# Reading a minibinder's interface with a DUF1573 protein

We start with a 90-residue minibinder, two helices joined by a loop. It rests the beginning of its first helix and the end of its second against the strands and loops of our target, a DUF1573 domain-containing protein from Flavobacteriaceae.

Here is the target: MKNFFAIMMFVFAGVAMNAQANMKFDTDVVDYGTIIQNADGVRTFKVTNTGNEDLIIKDIKSTCGCTVPQKPKGPIAPGATAEIKVKYDTKRLGPIRKTITVYANTENSPYPLKIKGMINKE

And here is the starting binder: GLKEARERQVRRRRRIRRIFQIIQIIMQIIFLILMELIDEEESEELMILLIIIHIIFEILNRRLMKKILKKVEKKDRKEMEELAKEEDND

A model of the two together, with the target as the first chain:
Amino acid sequence: MKNFFAIMMFVFAGVAMNAQANMKFDTDVVDYGTIIQNADGVRTFKVTNTGNEDLIIKDIKSTCGCTVPQKPKGPIAPGATAEIKVKYDTKRLGPIRKTITVYANTENSPYPLKIKGMINKE
Amino acid sequence: GLKEARERQVRRRRRIRRIFQIIQIIMQIIFLILMELIDEEESEELMILLIIIHIIFEILNRRLMKKILKKVEKKDRKEMEELAKEEDND
């Protein structure tokens, strides 16, 4: 009988012990400010894994082909920080107002990020 | 907006996980009770059968949870994409 209690406690511990990754962003919004047409369109979002499991970014979607996200090269270890690069097509004049959604192996996925700014002619 | 939608989606997915966890705990308690009853009769074949059944149930319970969560995540992704387009236009 004591062997069954030991087995049950082992099974219970296995079910209750769930490793979890978590995304924490320094900021949810990156502002390009007011920039000139054809200026550098690359900005970054910094993400930190505040969980105890490797953070895996499965996909990053943008609302427009004018905004091209680039996910980190590999899994993000617990406590580590990585960058998500975003390239905006700065040939496009006018306001920047776009949403980038990060899909990951975390409870707070999908995670929306925003870019804003203004592109003027020279 | 997007923040409220994410919070709602997170709460729903967390609730689904908790329901399956509660089901698992209940079935583990039932398994313990059945093993106590059988052990008094000293039937090793029946004890092994119950262990196998319990393992199969654990696997099926986890697979069903994952299947439901996958469907919910697909719906949640679609909702977030639609809301993101609306916010970009506002």

On helix 1, binder Leu2 lies against target Pro112, and binder Arg6 against target Tyr111. Further along, binder Arg13 hydrogen-bonds to the target backbone at Glu107 and Ser109, while binder Arg14 and Arg17 form salt bridges with that same glutamate.

On helix 2, the binder sets Arg77 against target Tyr103, Met80 against target Pro110 and Pro112, Ala84 against target Thr99, and Lys85 against target Thr63. Its acidic end, Glu87, Asp88 and Asp90, adds polar links to target Thr63, Arg97, Thr99 and Lys114.

Every structure and binding outcome here comes from computation, and none has been measured. We compare each mutant with the best design so far, which we call the reference. Mutations are always in the binder.

## 1. D39P

From what the model says, D39P likely has no effect on binding. Position 39 sits in the loop between the helices, where neither aspartate nor proline keeps a contact with the target. The starting design remains our reference.

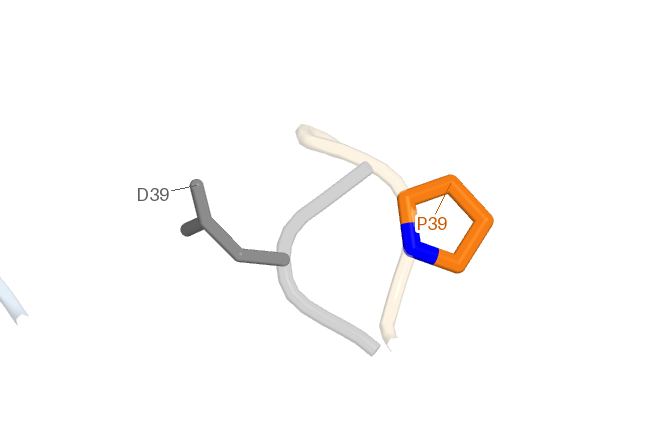
D39P, with the old binder laid onto the new pose, the old side chain gray and the new one orange; target residues, blue in close-ups, are too distant to be drawn here. Only one of the repeated predictions is pictured each time, with dashes for its possible hydrogen bonds; some don't hold up in repeat predictions, and the text doesn't count them.

## 2. Q28M

Q28M, in helix 1, is predicted to leave binding as it is. Glutamine only grazes target Val11, and methionine only grazes target Met9 and Phe10. A nonpolar side chain suits such neighbours, but presumably buries too little surface to matter. We keep the glutamine.

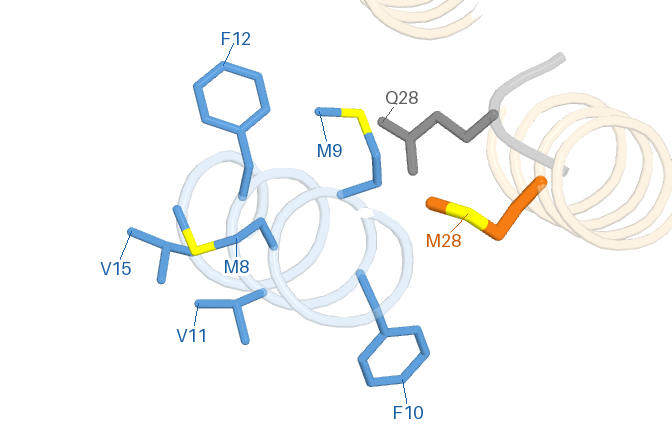
Q28M beside target Met8, Met9, Phe10, Val11, Phe12 and Val15.

## 3. E7R+F31Y

The computed verdict on E7R+F31Y is unchanged binding. One mutation reverses a charge and the other adds a hydroxyl to a ring, but neither helix 1 position engages the target consistently, before or after. Neither mutation goes forward.

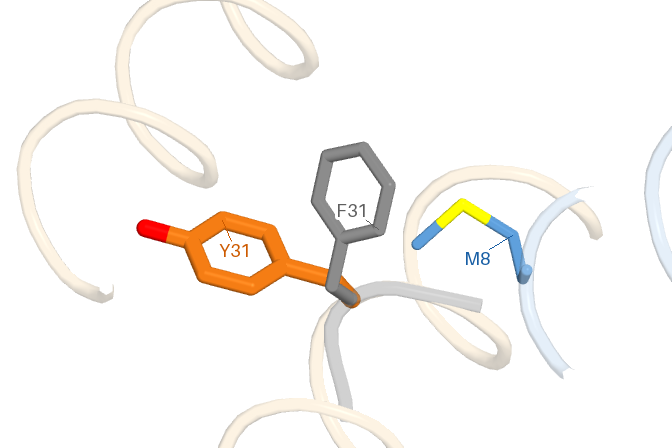
F31Y with target Met8.

## 4. L32I

In the L32I mutant, the binder's modelled hold on the target is unchanged. Leucine has no lasting partner here on helix 1, whereas isoleucine rests against target Phe4. So a new hydrophobic contact can appear without making a better design, and the reference stays.

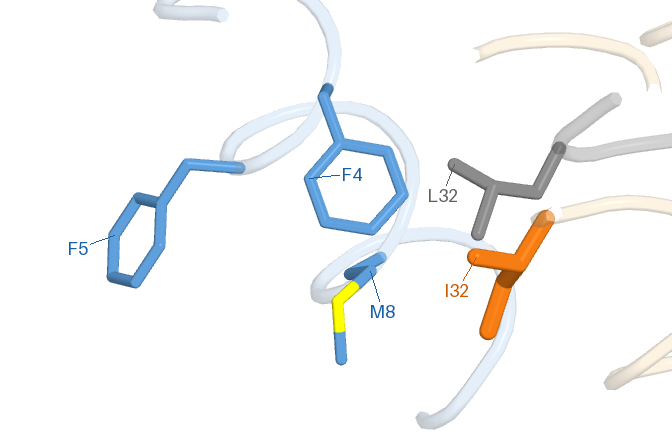
L32I near target Phe4, Phe5 and Met8.

## 5. R6N

For this binder, R6N is predicted to help binding. Arginine leans on target Tyr111. Asparagine instead hydrogen-bonds to the target backbone at Asn108 and Pro110 and sits against target Pro112. A side-chain amide can both donate and accept hydrogen bonds, which plausibly suits this loop's exposed backbone better than a long, charged side chain does.

Contacts appear elsewhere too: binder Leu2 meets target Thr99, binder Val10 meets target Asn108, and binder Glu81 hydrogen-bonds to target Tyr103. That suggests the helices settle more snugly. This mutant becomes the reference.

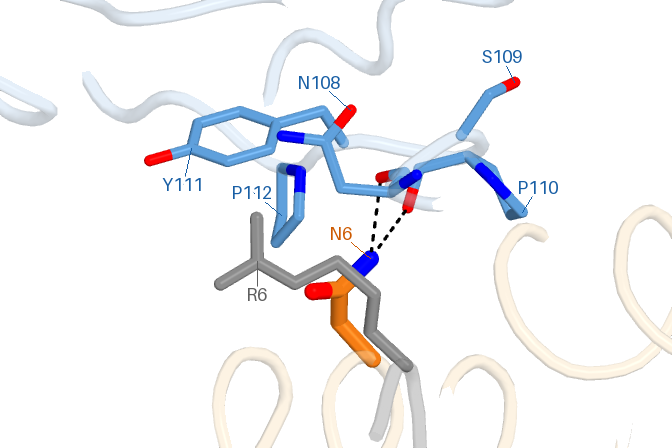
R6N along target Asn108, Ser109, Pro110, Tyr111 and Pro112.

## 6. N6Q+F31I

N6Q+F31I appears to have no effect on predicted binding. Glutamine keeps the backbone bond to target Asn108 and the contact with target Pro112. The bond to target Pro110 goes, as does the one between binder Glu81 and target Tyr103. Position 31 stays out of steady contact.

We can infer that either amide may serve at position 6, although glutamine is not tested alone. We continue with Asn6 and Phe31.

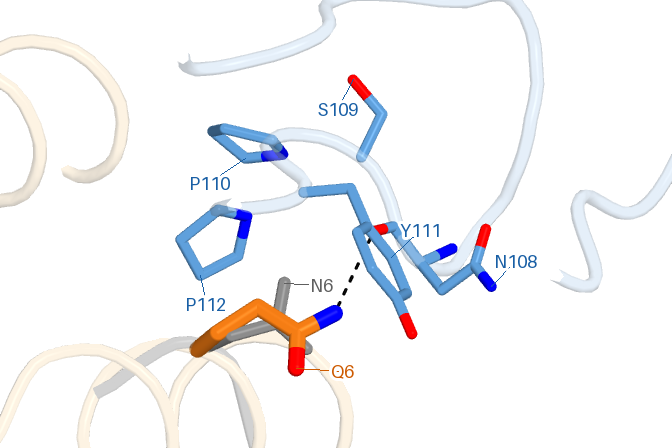
N6Q along target Asn108, Ser109, Pro110, Tyr111 and Pro112.

## 7. F20Y

According to the model, F20Y likely makes no difference to binding. Neither ring at this helix 1 position holds a contact with the target, so the added hydroxyl has no evident partner there. The reference is unchanged.

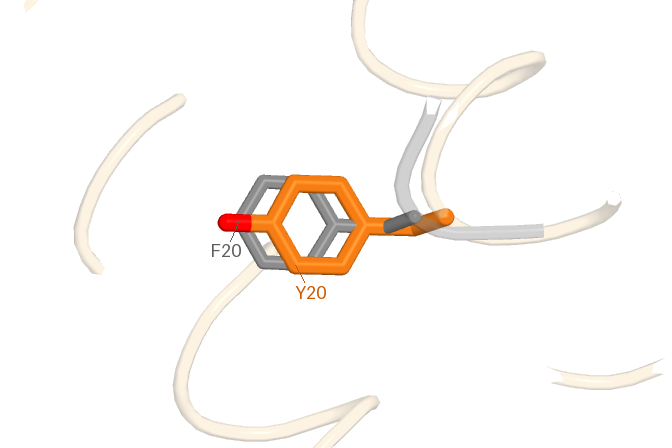
F20Y, with no target residue near enough to be drawn.

## 8. E58K+R77A

E58K+R77A, both in helix 2, is expected to leave binding where it is. At position 58, glutamate has no regular partner and lysine just brushes target Ala13.

In the reference, binder Arg77 lies on target Tyr103 and forms a salt bridge with target Asp59, but also sits near the positive charge of target Lys61. Alanine merely skims target Tyr103 and Pro110. Perhaps the lost attraction and the relieved repulsion offset each other. We adopt neither mutation.

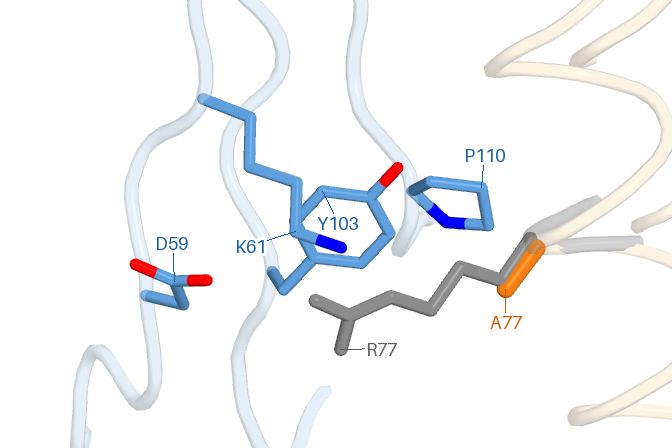
R77A among target Asp59, Lys61, Tyr103 and Pro110.

## 9. E42K+E58S

The model's verdict on E42K+E58S is unchanged binding. Position 42 in the loop and position 58 in helix 2 lack stable target contacts in either form. Making the binder more positive here brings no apparent benefit, so both glutamates stay.

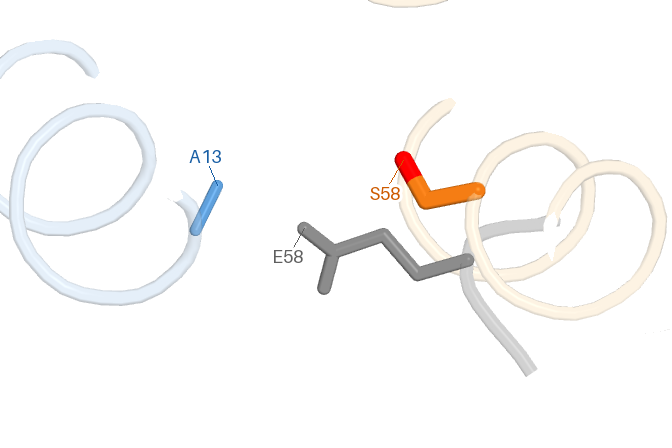
E58S with target Ala13.

## 10. I51T+E58H

With I51T+E58H, the predicted hold on the target stays the same. Helix 2 trades a hydrophobic side chain for a polar one and an acid for a histidine, but none of these residues settles against the target. We set the pair aside.

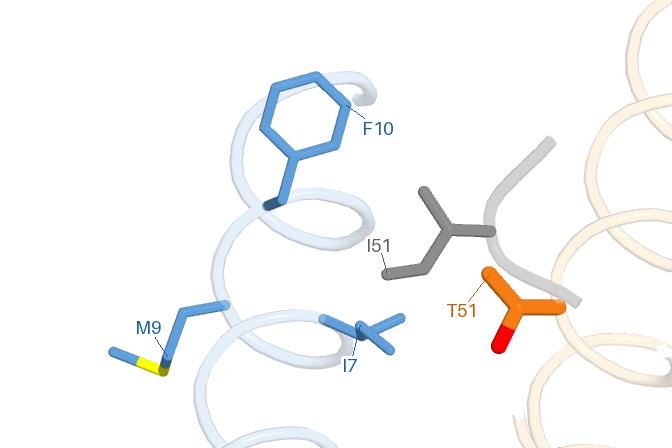
I51T near target Ile7, Met9 and Phe10.

## 11. V10T

For this binder, V10T helps binding in the model. On helix 1, valine and threonine both nestle against target Glu107 and Asn108. Threonine keeps the branched shape while replacing a methyl with a hydroxyl, which may suit these polar neighbours. We see no new hydrogen bond from it, though, so the local contacts don't explain the gain.

Elsewhere, binder Arg13 now presses on target Glu107, binder Arg17 meets target Gln20, and binder Glu73 forms a salt bridge with target Lys58. V10T joins R6N in the reference.

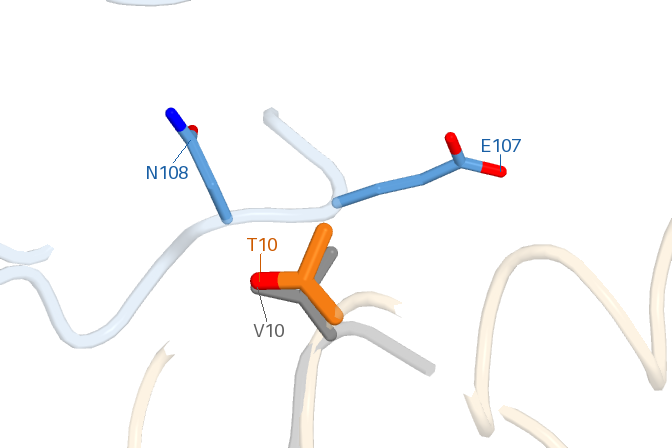
V10T beside target Glu107 and Asn108.

## 12. D39P

D39P, now on the Thr10 reference, appears to have no effect on computed binding. Both loop residues only graze target Lys2. Binder Ile51 gains a contact with target Met9, while binder Glu87 loses its backbone hydrogen bond to target Arg97. Proline is again tolerated, and again left behind.

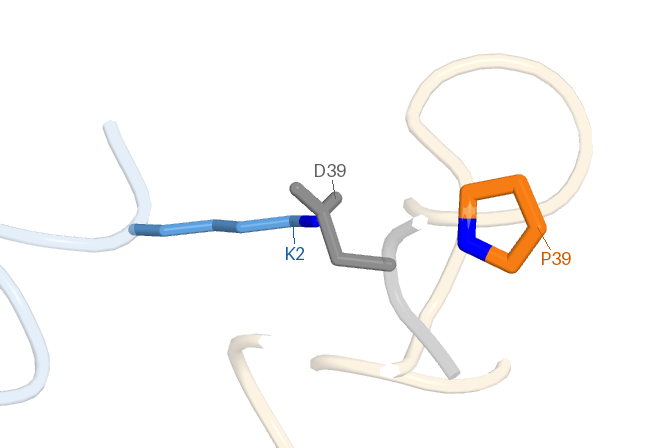
D39P with target Lys2.

## 13. F20Y

From what the model says, F20Y likely has no effect on this reference's binding either. Phenylalanine makes a glancing contact with target Met17, which tyrosine does not maintain. So light a touch is probably worth little. We keep Phe20.

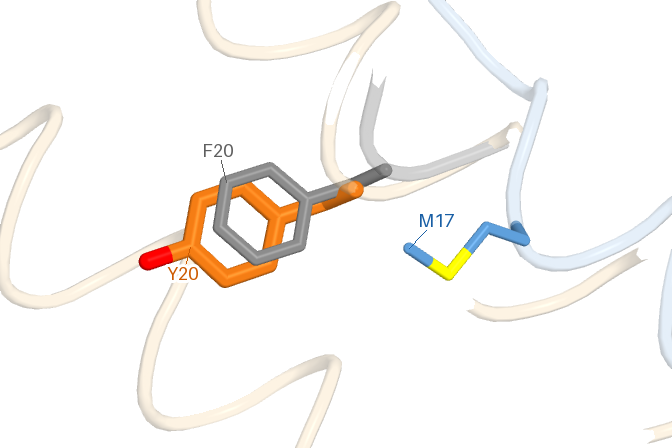
F20Y with target Met17.

## 14. E73D

E73D, in helix 2, leaves predicted binding as it is. The shorter acid gives up the salt bridge to target Lys58 and just brushes target Ser109. Binder Phe31, Glu40 and Asp76 pick up contacts with target Ala6, Lys2 and Pro110, respectively, while binder Glu87 loses its backbone bond to target Arg97.

Either the salt bridge contributes little or the new contacts compensate. The reference retains Glu73.

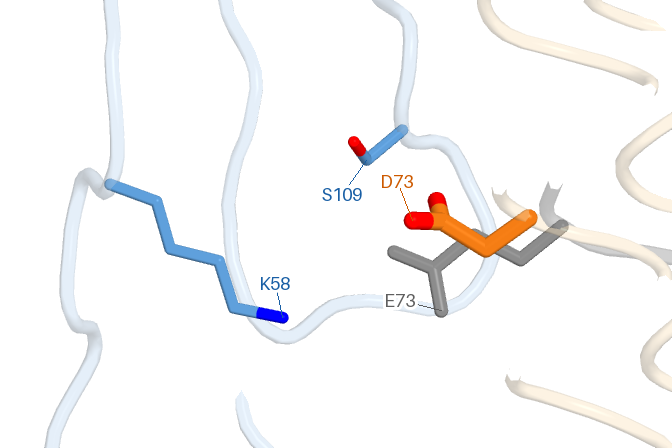
E73D with target Lys58 and Ser109.

## 15. K3M+R13K

The computed verdict on K3M+R13K is improved binding. Near the start of helix 1, binder Lys3 forms a salt bridge with target Asp28. Methionine trades that for a seat against target Tyr111 and Pro112, whose rings suit a flexible, nonpolar side chain.

At position 13, arginine lies against target Glu107 and hydrogen-bonds to the backbone of target Ser109. Lysine does both and also bonds to the backbone of Glu107, a natural role for its amino group. Either change could help, and no mutant separates them. Both enter the reference.

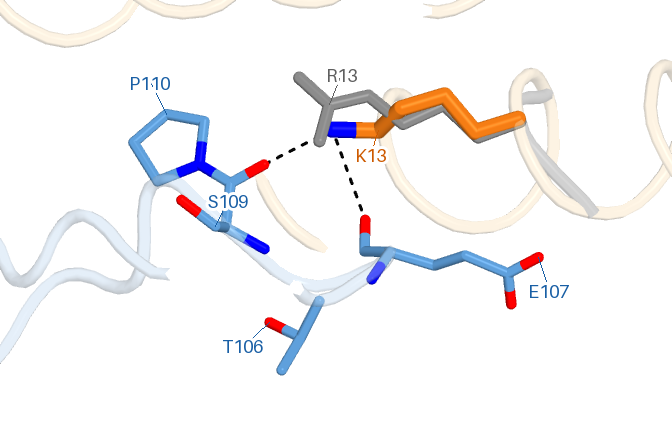
R13K beside target Thr106, Glu107, Ser109 and Pro110.

## 16. R62Q

In the R62Q mutant, the expected hold on the target is unchanged. From helix 2, arginine skims target Gly14 and Met17, and glutamine skims only Met17. The charge seems dispensable at this fringe of the interface, and the reference stands.

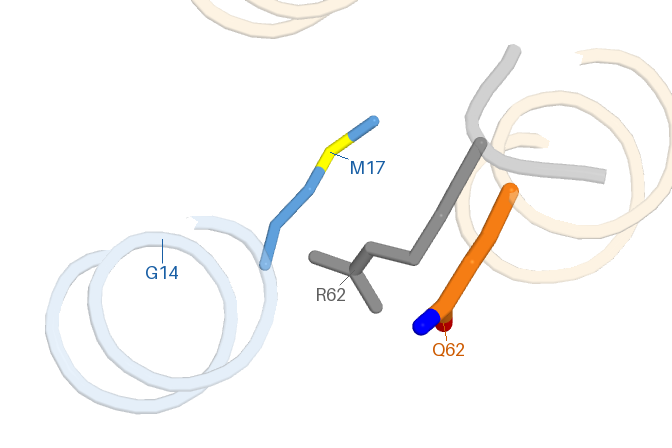
R62Q near target Gly14 and Met17.

## 17. I68T+R77E

For this binder, I68T+R77E is predicted to be binding-neutral. Position 68 on helix 2 has no persistent target contact either way. At position 77, glutamate lies on target Tyr103 as arginine does, and also reaches target Pro110. Together with the earlier alanine, this suggests that the position needs no particular charge, though both were tested in pairs. Neither mutation is kept.

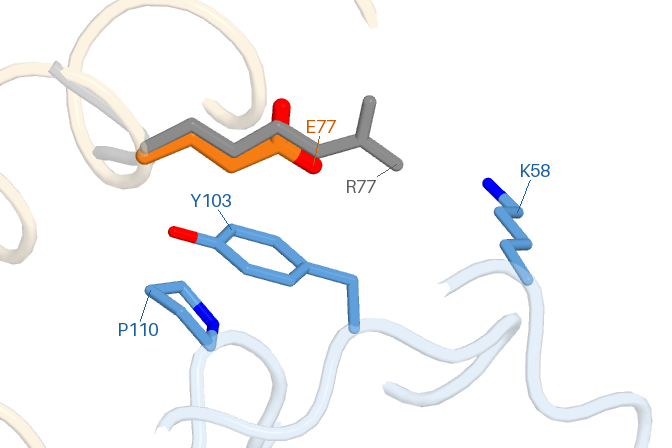
R77E among target Lys58, Tyr103 and Pro110.

## 18. F31Y

F31Y on its own appears to have no effect on modelled binding. Phenylalanine has no steady partner, and tyrosine only just reaches target Ile7. This agrees with the earlier paired mutations at position 31, and we keep the phenylalanine.

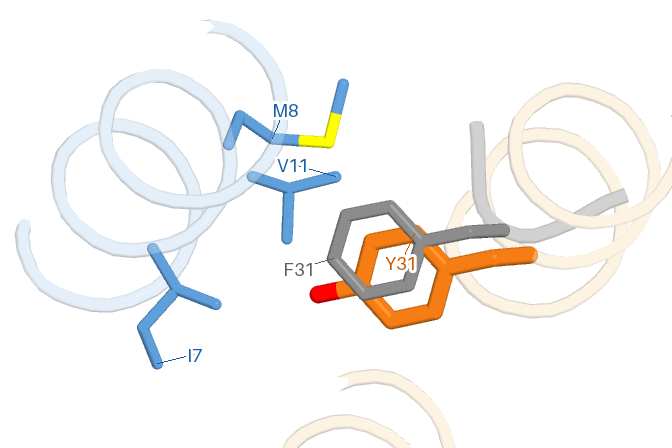
F31Y near target Ile7, Met8 and Val11.

## What this target wants from a binder

Our best design carries K3M+R6N+V10T+R13K. It is predicted to bind far better than the starting design, and its interface is modelled with confidence.

Here is its sequence: GLMEANERQTRRKRRIRRIFQIIQIIMQIIFLILMELIDEEESEELMILLIIIHIIFEILNRRLMKKILKKVEKKDRKEMEELAKEEDND

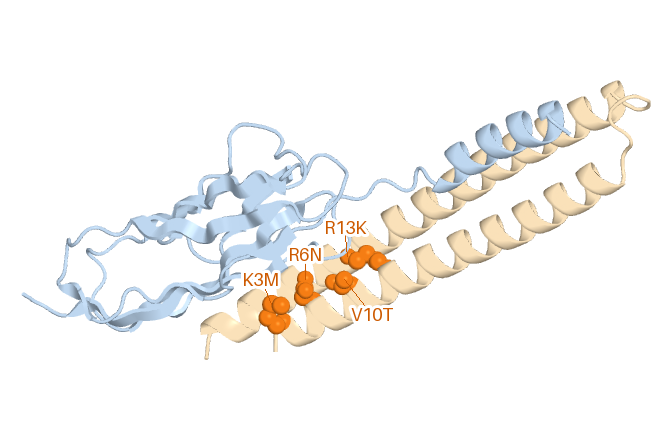
The whole final complex, with the target pale blue, the binder pale orange and the side chains that differ from the start as orange spheres.

The predictions favor a binder that fits the target stretch from Glu107 to Pro112, since every mutation we keep faces it. On helix 1, they favor a neutral amide at position 6 to bond with the target backbone, and threonine over valine at position 10. They also favor, as a pair, a nonpolar Met3 against target Tyr111 and Pro112 and a hydrogen-bonding Lys13 against the loop.

Other binder residues carry the rest of the modelled interface, although no mutant tests them. Nonpolar Leu2, Met80 and Ala84 cover target Thr99, Pro110 and Pro112. The binder's basic Arg14 and Arg17 pair with target Glu107, and its acidic Glu81 and Glu87 pair with target Lys61 and Lys114. Binder Asp88 hydrogen-bonds to target Thr63 and Thr99, and the backbone of binder Asp90 to target Arg97.

What should we avoid? No mutant is predicted to be clearly worse than its reference, so the cautions are modest. Arginine at position 6 is less favored than asparagine. Changes to the connecting loop and the loosely engaged parts of the helices bring no predicted gain, nor do those tried at positions 73 and 77. And a contact gained or a salt bridge lost does not settle the outcome by itself. The predictions favor matching the target's exposed loop backbone with hydrogen-bonding side chains, and its neighbouring rings with nonpolar ones.